# Mutating a nanobody against a PIN-family toxin

The target is the putative PIN-family toxin component of a toxin-antitoxin system. Its binding site is mostly helical, with hydrophobic residues among charged ones and an adjoining loop.

Target sequence: MKIVLDTNVLVSAFISKQGQPAAVLDLAVTFPEIELILSQPILDEFKGVISRREVRERFGYSTKRIDQFVTTIRDASTTVEVKSDFKVIKEDPKDNFIVNTAVDGEAEFLISGDRHLRRLKRFKKVRIVSPRTMLGIIGDRFQELVISKDLE

Starting nanobody: QVQLQESGGGLVQAGGSLRLSCAASERKVRRGVVGWFRQGPGKEREFAAAITEKGNIIYYADSVKGRFTISRDNDKNTVYLQMNSLKPDDTAVYYCAALKNWLYNDPTEPEDYDYWGQGTQVTVSS

Modelled complex:
Amino acid sequence: MKIVLDTNVLVSAFISKQGQPAAVLDLAVTFPEIELILSQPILDEFKGVISRREVRERFGYSTKRIDQFVTTIRDASTTVEVKSDFKVIKEDPKDNFIVNTAVDGEAEFLISGDRHLRRLKRFKKVRIVSPRTMLGIIGDRFQELVISKDLE
Amino acid sequence: QVQLQESGGGLVQAGGSLRLSCAASERKVRRGVVGWFRQGPGKEREFAAAITEKGNIIYYADSVKGRFTISRDNDKNTVYLQMNSLKPDDTAVYYCAALKNWLYNDPTEPEDYDYWGQGTQVTVSS
Repeated sequence: MKIVLDTNVLVSAFISKQGQPAAVLDLAVTFPEIELILSQPILDEFKGVISRREVRERFGYSTKRIDQFVTTIRDASTTVEVKSDFKVIKEDPKDNFIVNTAVDGEAEFLISGDRHLRRLKRFKKVRIVSPRTMLGIIGDRFQELVISKDLE
Repeated sequence: QVQLQESGGGLVQAGGSLRLSCAASERKVRRGVVGWFRQGPGKEREFAAAITEKGNIIYYADSVKGRFTISRDNDKNTVYLQMNSLKPDDTAVYYCAALKNWLYNDPTEPEDYDYWGQGTQVTVSS
């Protein structure tokens, strides 16, 4: 199963290890049955958001923590070069690199909390789902991976 | 209760080899990172090697690099430590451990690990 997380899902996972975004990311980097697809634009946007002083001070983490987390997810993922240039989202053109990453990485799922992305439901072969929905799909397909206490 | 069981310890002459095994009762028990640590006589517990569940990320302590090889067999729910070119200084109790949330923790730090085996003795004679 190949998946892409949008930048806000990655930010949420970094900030809170107890949430559904964190649970999806943990499964994606831990289990061989799930392949996390990344691209440099996603990593750059993610690092840009969590490096802001306002965000760091609000949530109380160091730049060393940022570097460790970025290194871990990069090493645990497949990085693809984004060659597609589909302009699916007109309201926020920067979101198109996320969709293009999913297409070029041949992802089955794009995990997003963004209303504009989720309203599409699908683009080409890519299904656009929430973190909560993704956990349900993983639970149904990979019942031996699911420990109900770990996925709450 | 999480159950990790080490095996394959024993007595070996210097220059010899041993293969340690770390078996888990269920896949969820060794989920994430599995690490090997060792504690020699009168020494603190130290990191030896660790491997992720995907097997794509491997860590070695400098003292064992090139001599020890960590690997895993997911079908058997088992992690192995192949120890070659053994030295008397490698004499220790060897522990396997599991770290579930490795995204937020250090695989080389023993205090970060969630589950521990009981250990297996390795003795290297001169």

Numbering runs sequentially along each chain, without an antibody scheme. All structures and outcomes are computed rather than measured, and real binding may differ. Each step mutates the parent sequence, the nanobody's most favorable version so far.

## Step 1: K100R+L103S+Y104F

In CDR3, K100 forms a salt bridge with target D150. L103 contacts target L25, V29, T72 and R65, while Y104 lies against target K17 and F69 and hydrogen-bonds to the A13 backbone. The combination is predicted to destabilize the complex. No reliable pose emerges, and the three effects cannot be separated.

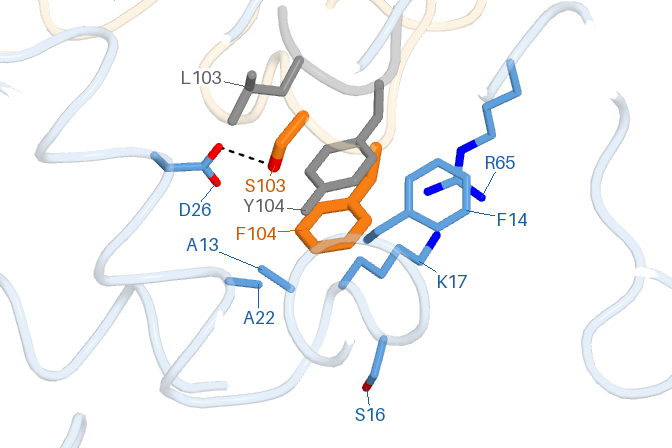
L103S and Y104F near target A13, K17 and D26, with old side chains gray, new ones orange and target residues blue. Throughout, dashed lines are the polar contacts of just the one model drawn; some don't hold up in repeat predictions, and the text doesn't count them.

## Step 2: R27S+R31K+G32N

In CDR1, R27 pairs with target E33 and R31 with target D26 and D150. Both touch target F31, while G32 grazes target T30. Predicted affinity is lower. The placement becomes uncertain, leaving the cause unresolved.

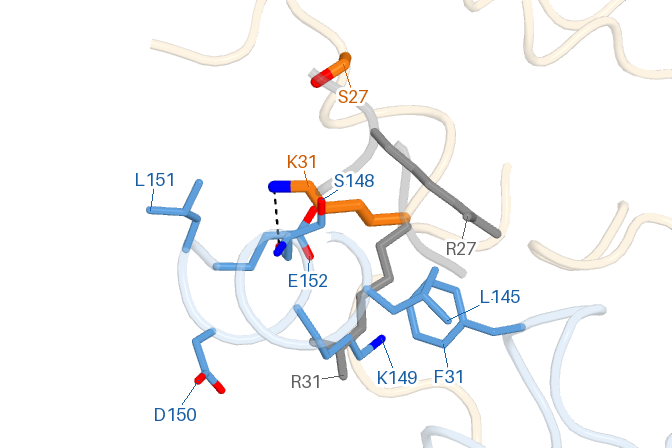
R27S and R31K near target F31 and D150.

## Step 3: Y104V

This mutation replaces only the tyrosine beside target A13, K17 and F69. The modelled interaction gets weaker. No dependable pose results; valine is probably too short to span the surface the ring covers.

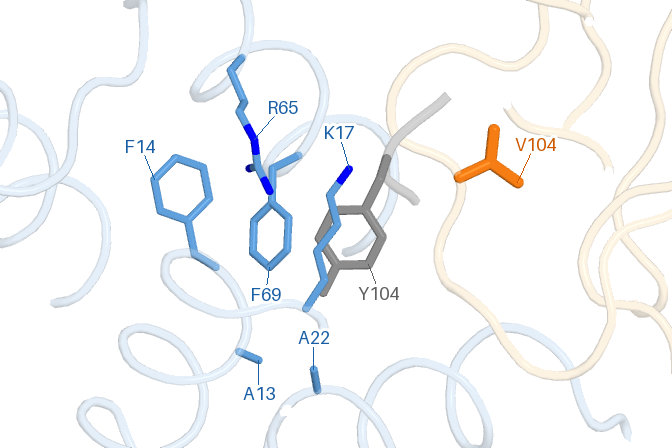
Y104V near target A13, K17 and F69.

## Step 4: K54I+N56M

In CDR2, K54 lies along target V29 through P32 and hydrogen-bonds to the A28 and I34 backbone. N56 bonds to the backbone of target D75. The predicted effect is negative. The pose is unresolved, plausibly because neither new side chain can donate a hydrogen bond.

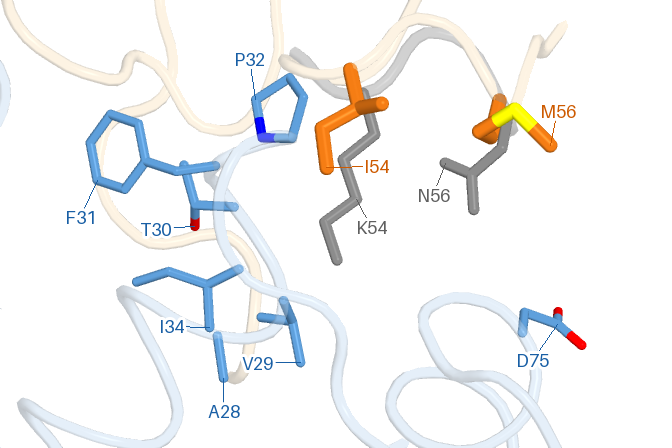
K54I and N56M, laid onto the parent's pose, near target A28, I34 and D75.

## Step 5: L103W

L103 nestles against target L25, V29 and T72. With tryptophan there, predicted affinity drops. The nanobody finds no convincing placement, suggesting that the rigid double ring is too bulky here.

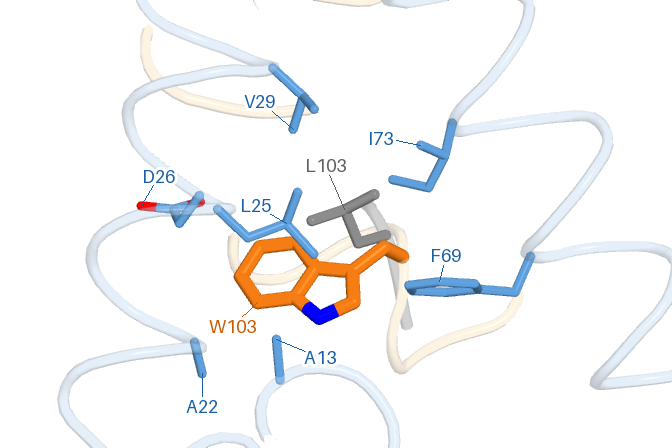
L103W near target L25, V29 and F69.

## Step 6: Y104W

The tyrosine contacting target A13, K17 and F69 becomes a larger aromatic. This is predicted to stabilize the complex greatly. W104 keeps those contacts and also reaches target A22 and D26, so its broader ring probably fills the site better. The variant becomes the parent sequence.

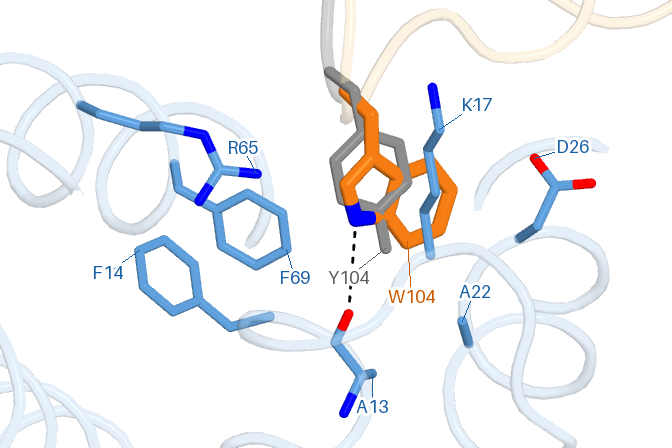
Y104W near target K17, A22, D26 and F69.

## Step 7: R27K+K28R+K54P

R27 and K28 now lack steady target contacts, whereas K54 still bonds to the backbone of target A28 and I34. The modelled interaction gets much weaker. Without a trustworthy pose the cause is uncertain, but K54P is the natural suspect: proline removes the amine and constrains the loop.

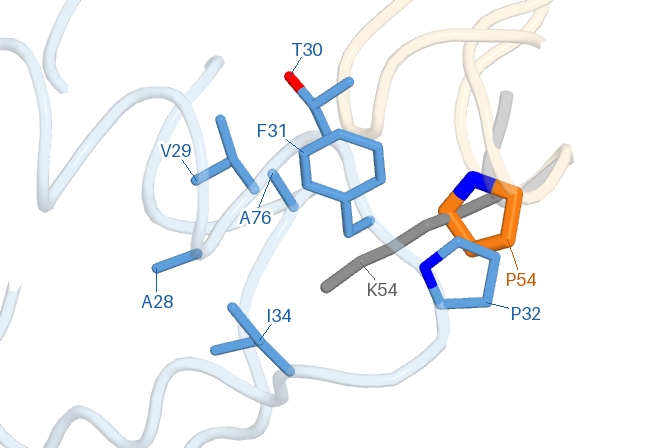
K54P, laid onto the parent's pose, near target A28, F31 and I34.

## Step 8: R31L+E53Y

R31 pairs with target D26 and touches target F31; E53 rests against target P32. Predicted affinity is essentially unchanged. L31 makes no lasting contact, but Y53 covers target F31 and P32, and the nanobody's R30 engages target F31, E33 and E144. Gains may offset losses, and the parent sequence stays.

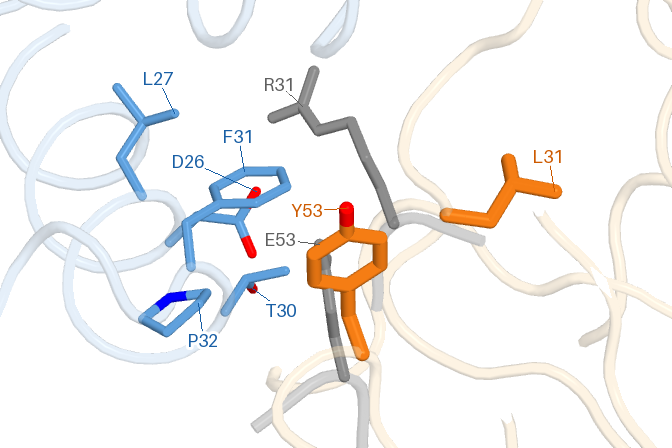
R31L and E53Y near target D26, F31 and P32.

## Step 9: R31L+W102L+N105G

R31 contacts target D26 and F31, W102 touches target V29 and T72 and hydrogen-bonds to T30, and N105 has no steady partner. The predicted effect is positive, and all three mutations are carried forward.

L31 and G105 make no stable contacts, and L102 retains only target T72. L103 loses target T72 and W104 its bond to target A13, while R30 gains target F31, S148 and a salt bridge with E33. That rearrangement, or glycine's flexibility, may help, but no mutation can be credited individually.

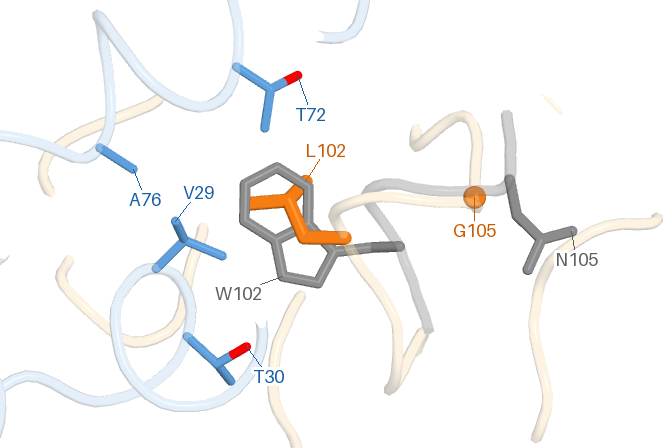
W102L and N105G near target V29, T30 and T72.

## Step 10: K28T+E53Y+L102W

K28 has no steady partner, E53 touches target F31, and L102 touches target T72. Together, the mutations are predicted to destabilize the complex. T28 stays unengaged, yet Y53 spreads over target T30 through P32 and W102 adds target V29 and A76. These broader contacts do not explain the decline.

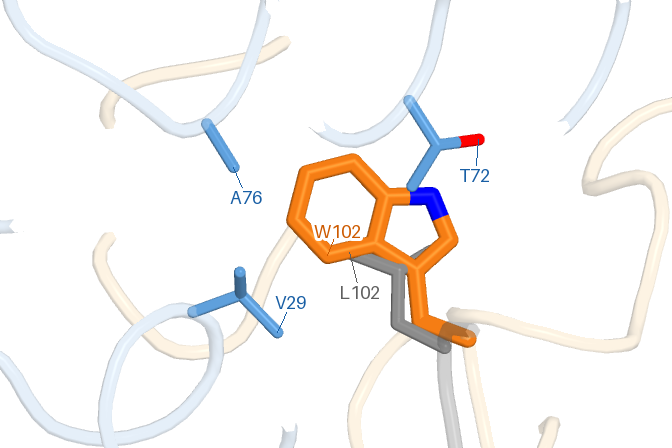
L102W near target V29, T72 and A76.

## Step 11: W104E

W104 currently lies against target K17 and A22. With glutamate, predicted affinity is far lower. No credible pose remains. Although glutamate could pair with target K17, it removes the aromatic surface and may be repelled by target D26.

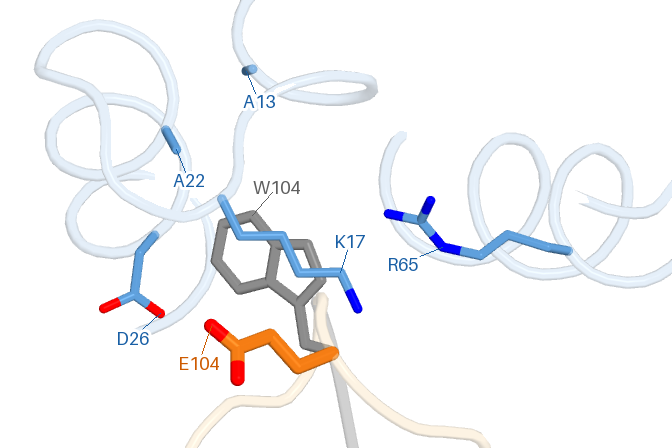
W104E near target K17, A22 and D26.

## Step 12: N101S+L102W

N101 only brushes target D26 and K149, and L102 contacts target T72. The modelled interaction gets stronger, making this the new parent sequence.

S101 hydrogen-bonds to target D26, and W102 covers target V29, T72, D75 and A76, although I57 loses target A76 and W104 loses target A22. The short hydroxyl and broad ring may both help. Since L102W also appears in step 10, its value cannot be read from either combination alone.

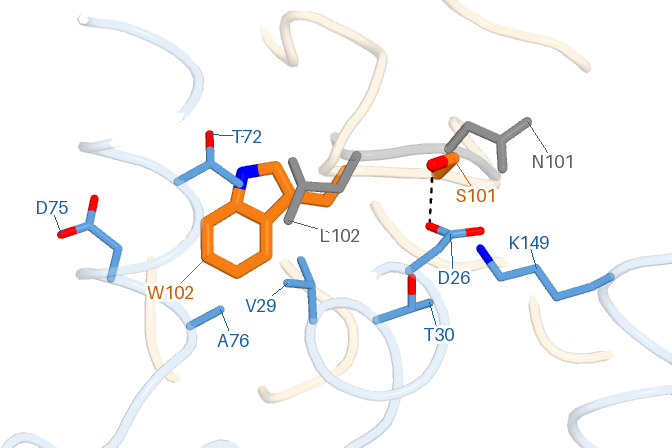
N101S and L102W near target D26, V29, T72 and A76.

## Step 13: R30N+K54R+K100Q

R30 contacts target F31, E33 and S148. K54 bonds to the backbone of target A28, I34 and A76, and K100 to target S148 and K149. The predicted effect is strongly negative. The pose becomes unreliable. Lost positive charges could be responsible, as could arginine fitting poorly where the compact lysine amine sits.

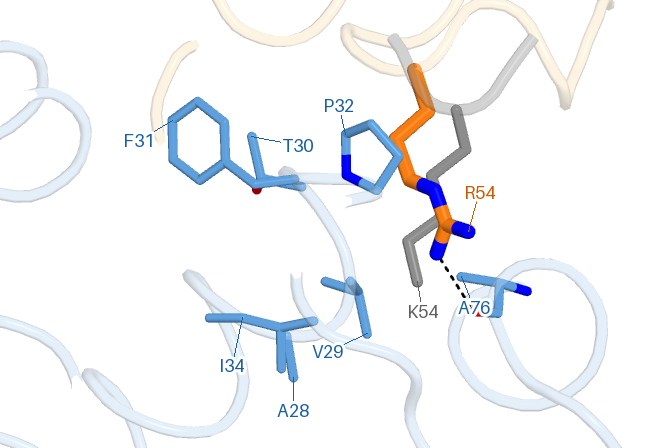
K54R near target A28, I34 and A76.

## Step 14: L103S

L103 now sits against target L25, D26, V29 and F69. Serine is predicted to destabilize the complex severely. S103 merely skims target D26 and the nanobody shifts: K100 loses its bonds to target S148 and K149, and E53 approaches the like-charged target E33. Leucine appears to be a hydrophobic anchor that holds the pose.

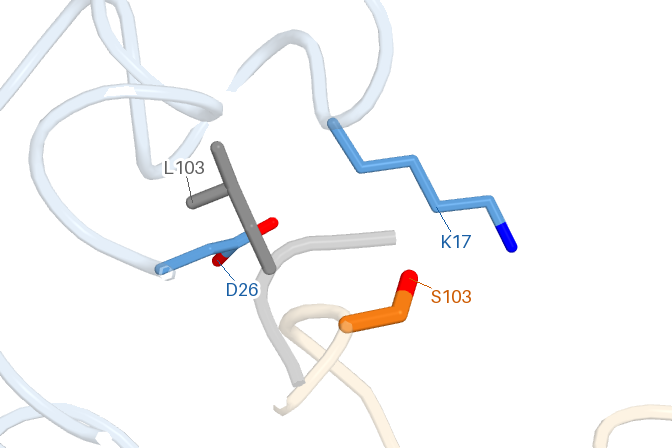
L103S near target K17 and D26, with the old binder laid onto the new pose.

## Step 15: R30M+W102A

R30 pairs with target E33 and touches F31 and S148, while W102 spans target V29, T72, D75 and A76. Predicted affinity falls sharply. M30 disengages and A102 hardly reaches target T72. R27 takes over at target F31 and E33, apparently without making up the loss, though either mutation could dominate.

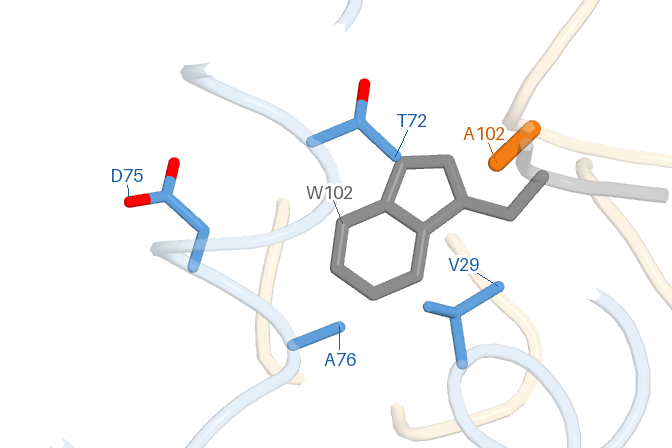
W102A near target V29, T72, D75 and A76.

## The final design

The best design overall comes from step 12 and carries R31L+N101S+Y104W+N105G. Its interface is modelled with confidence, and its predicted affinity is far higher than at the start.

Final nanobody: QVQLQESGGGLVQAGGSLRLSCAASERKVRLGVVGWFRQGPGKEREFAAAITEKGNIIYYADSVKGRFTISRDNDKNTVYLQMNSLKPDDTAVYYCAALKSWLWGDPTEPEDYDYWGQGTQVTVSS

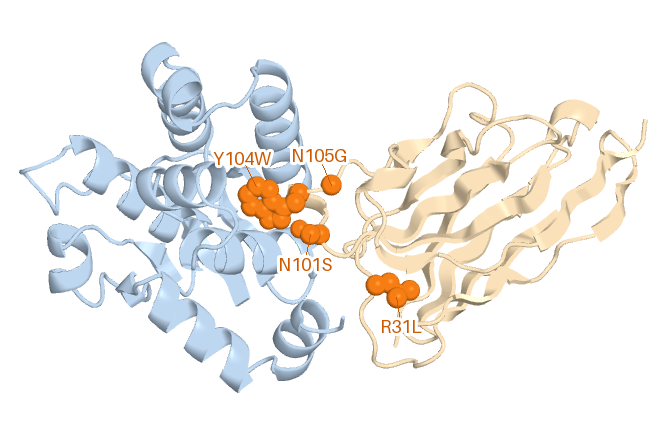
The final complex, with the target pale blue, the binder pale orange and side chains that differ from the start as orange spheres.

## What the predictions favor

CDR3 supplies the hydrophobic core. The clearest preferences are leucine at 103, against target L25, V29 and F69, and tryptophan at 104, against target K17 and F69. Evidence from combined mutations more tentatively supports a large hydrophobic residue at 102, over target T72, and serine at 101, facing target D26.

Around this core, the predictions favor keeping K54, N56 and K100 as hydrogen-bond donors to the target backbone, and R30 beside target F31 and E33, although none is tested alone. They argue against shrinking 103 to serine or enlarging it to tryptophan, placing a small or acidic residue at 104, or replacing K54.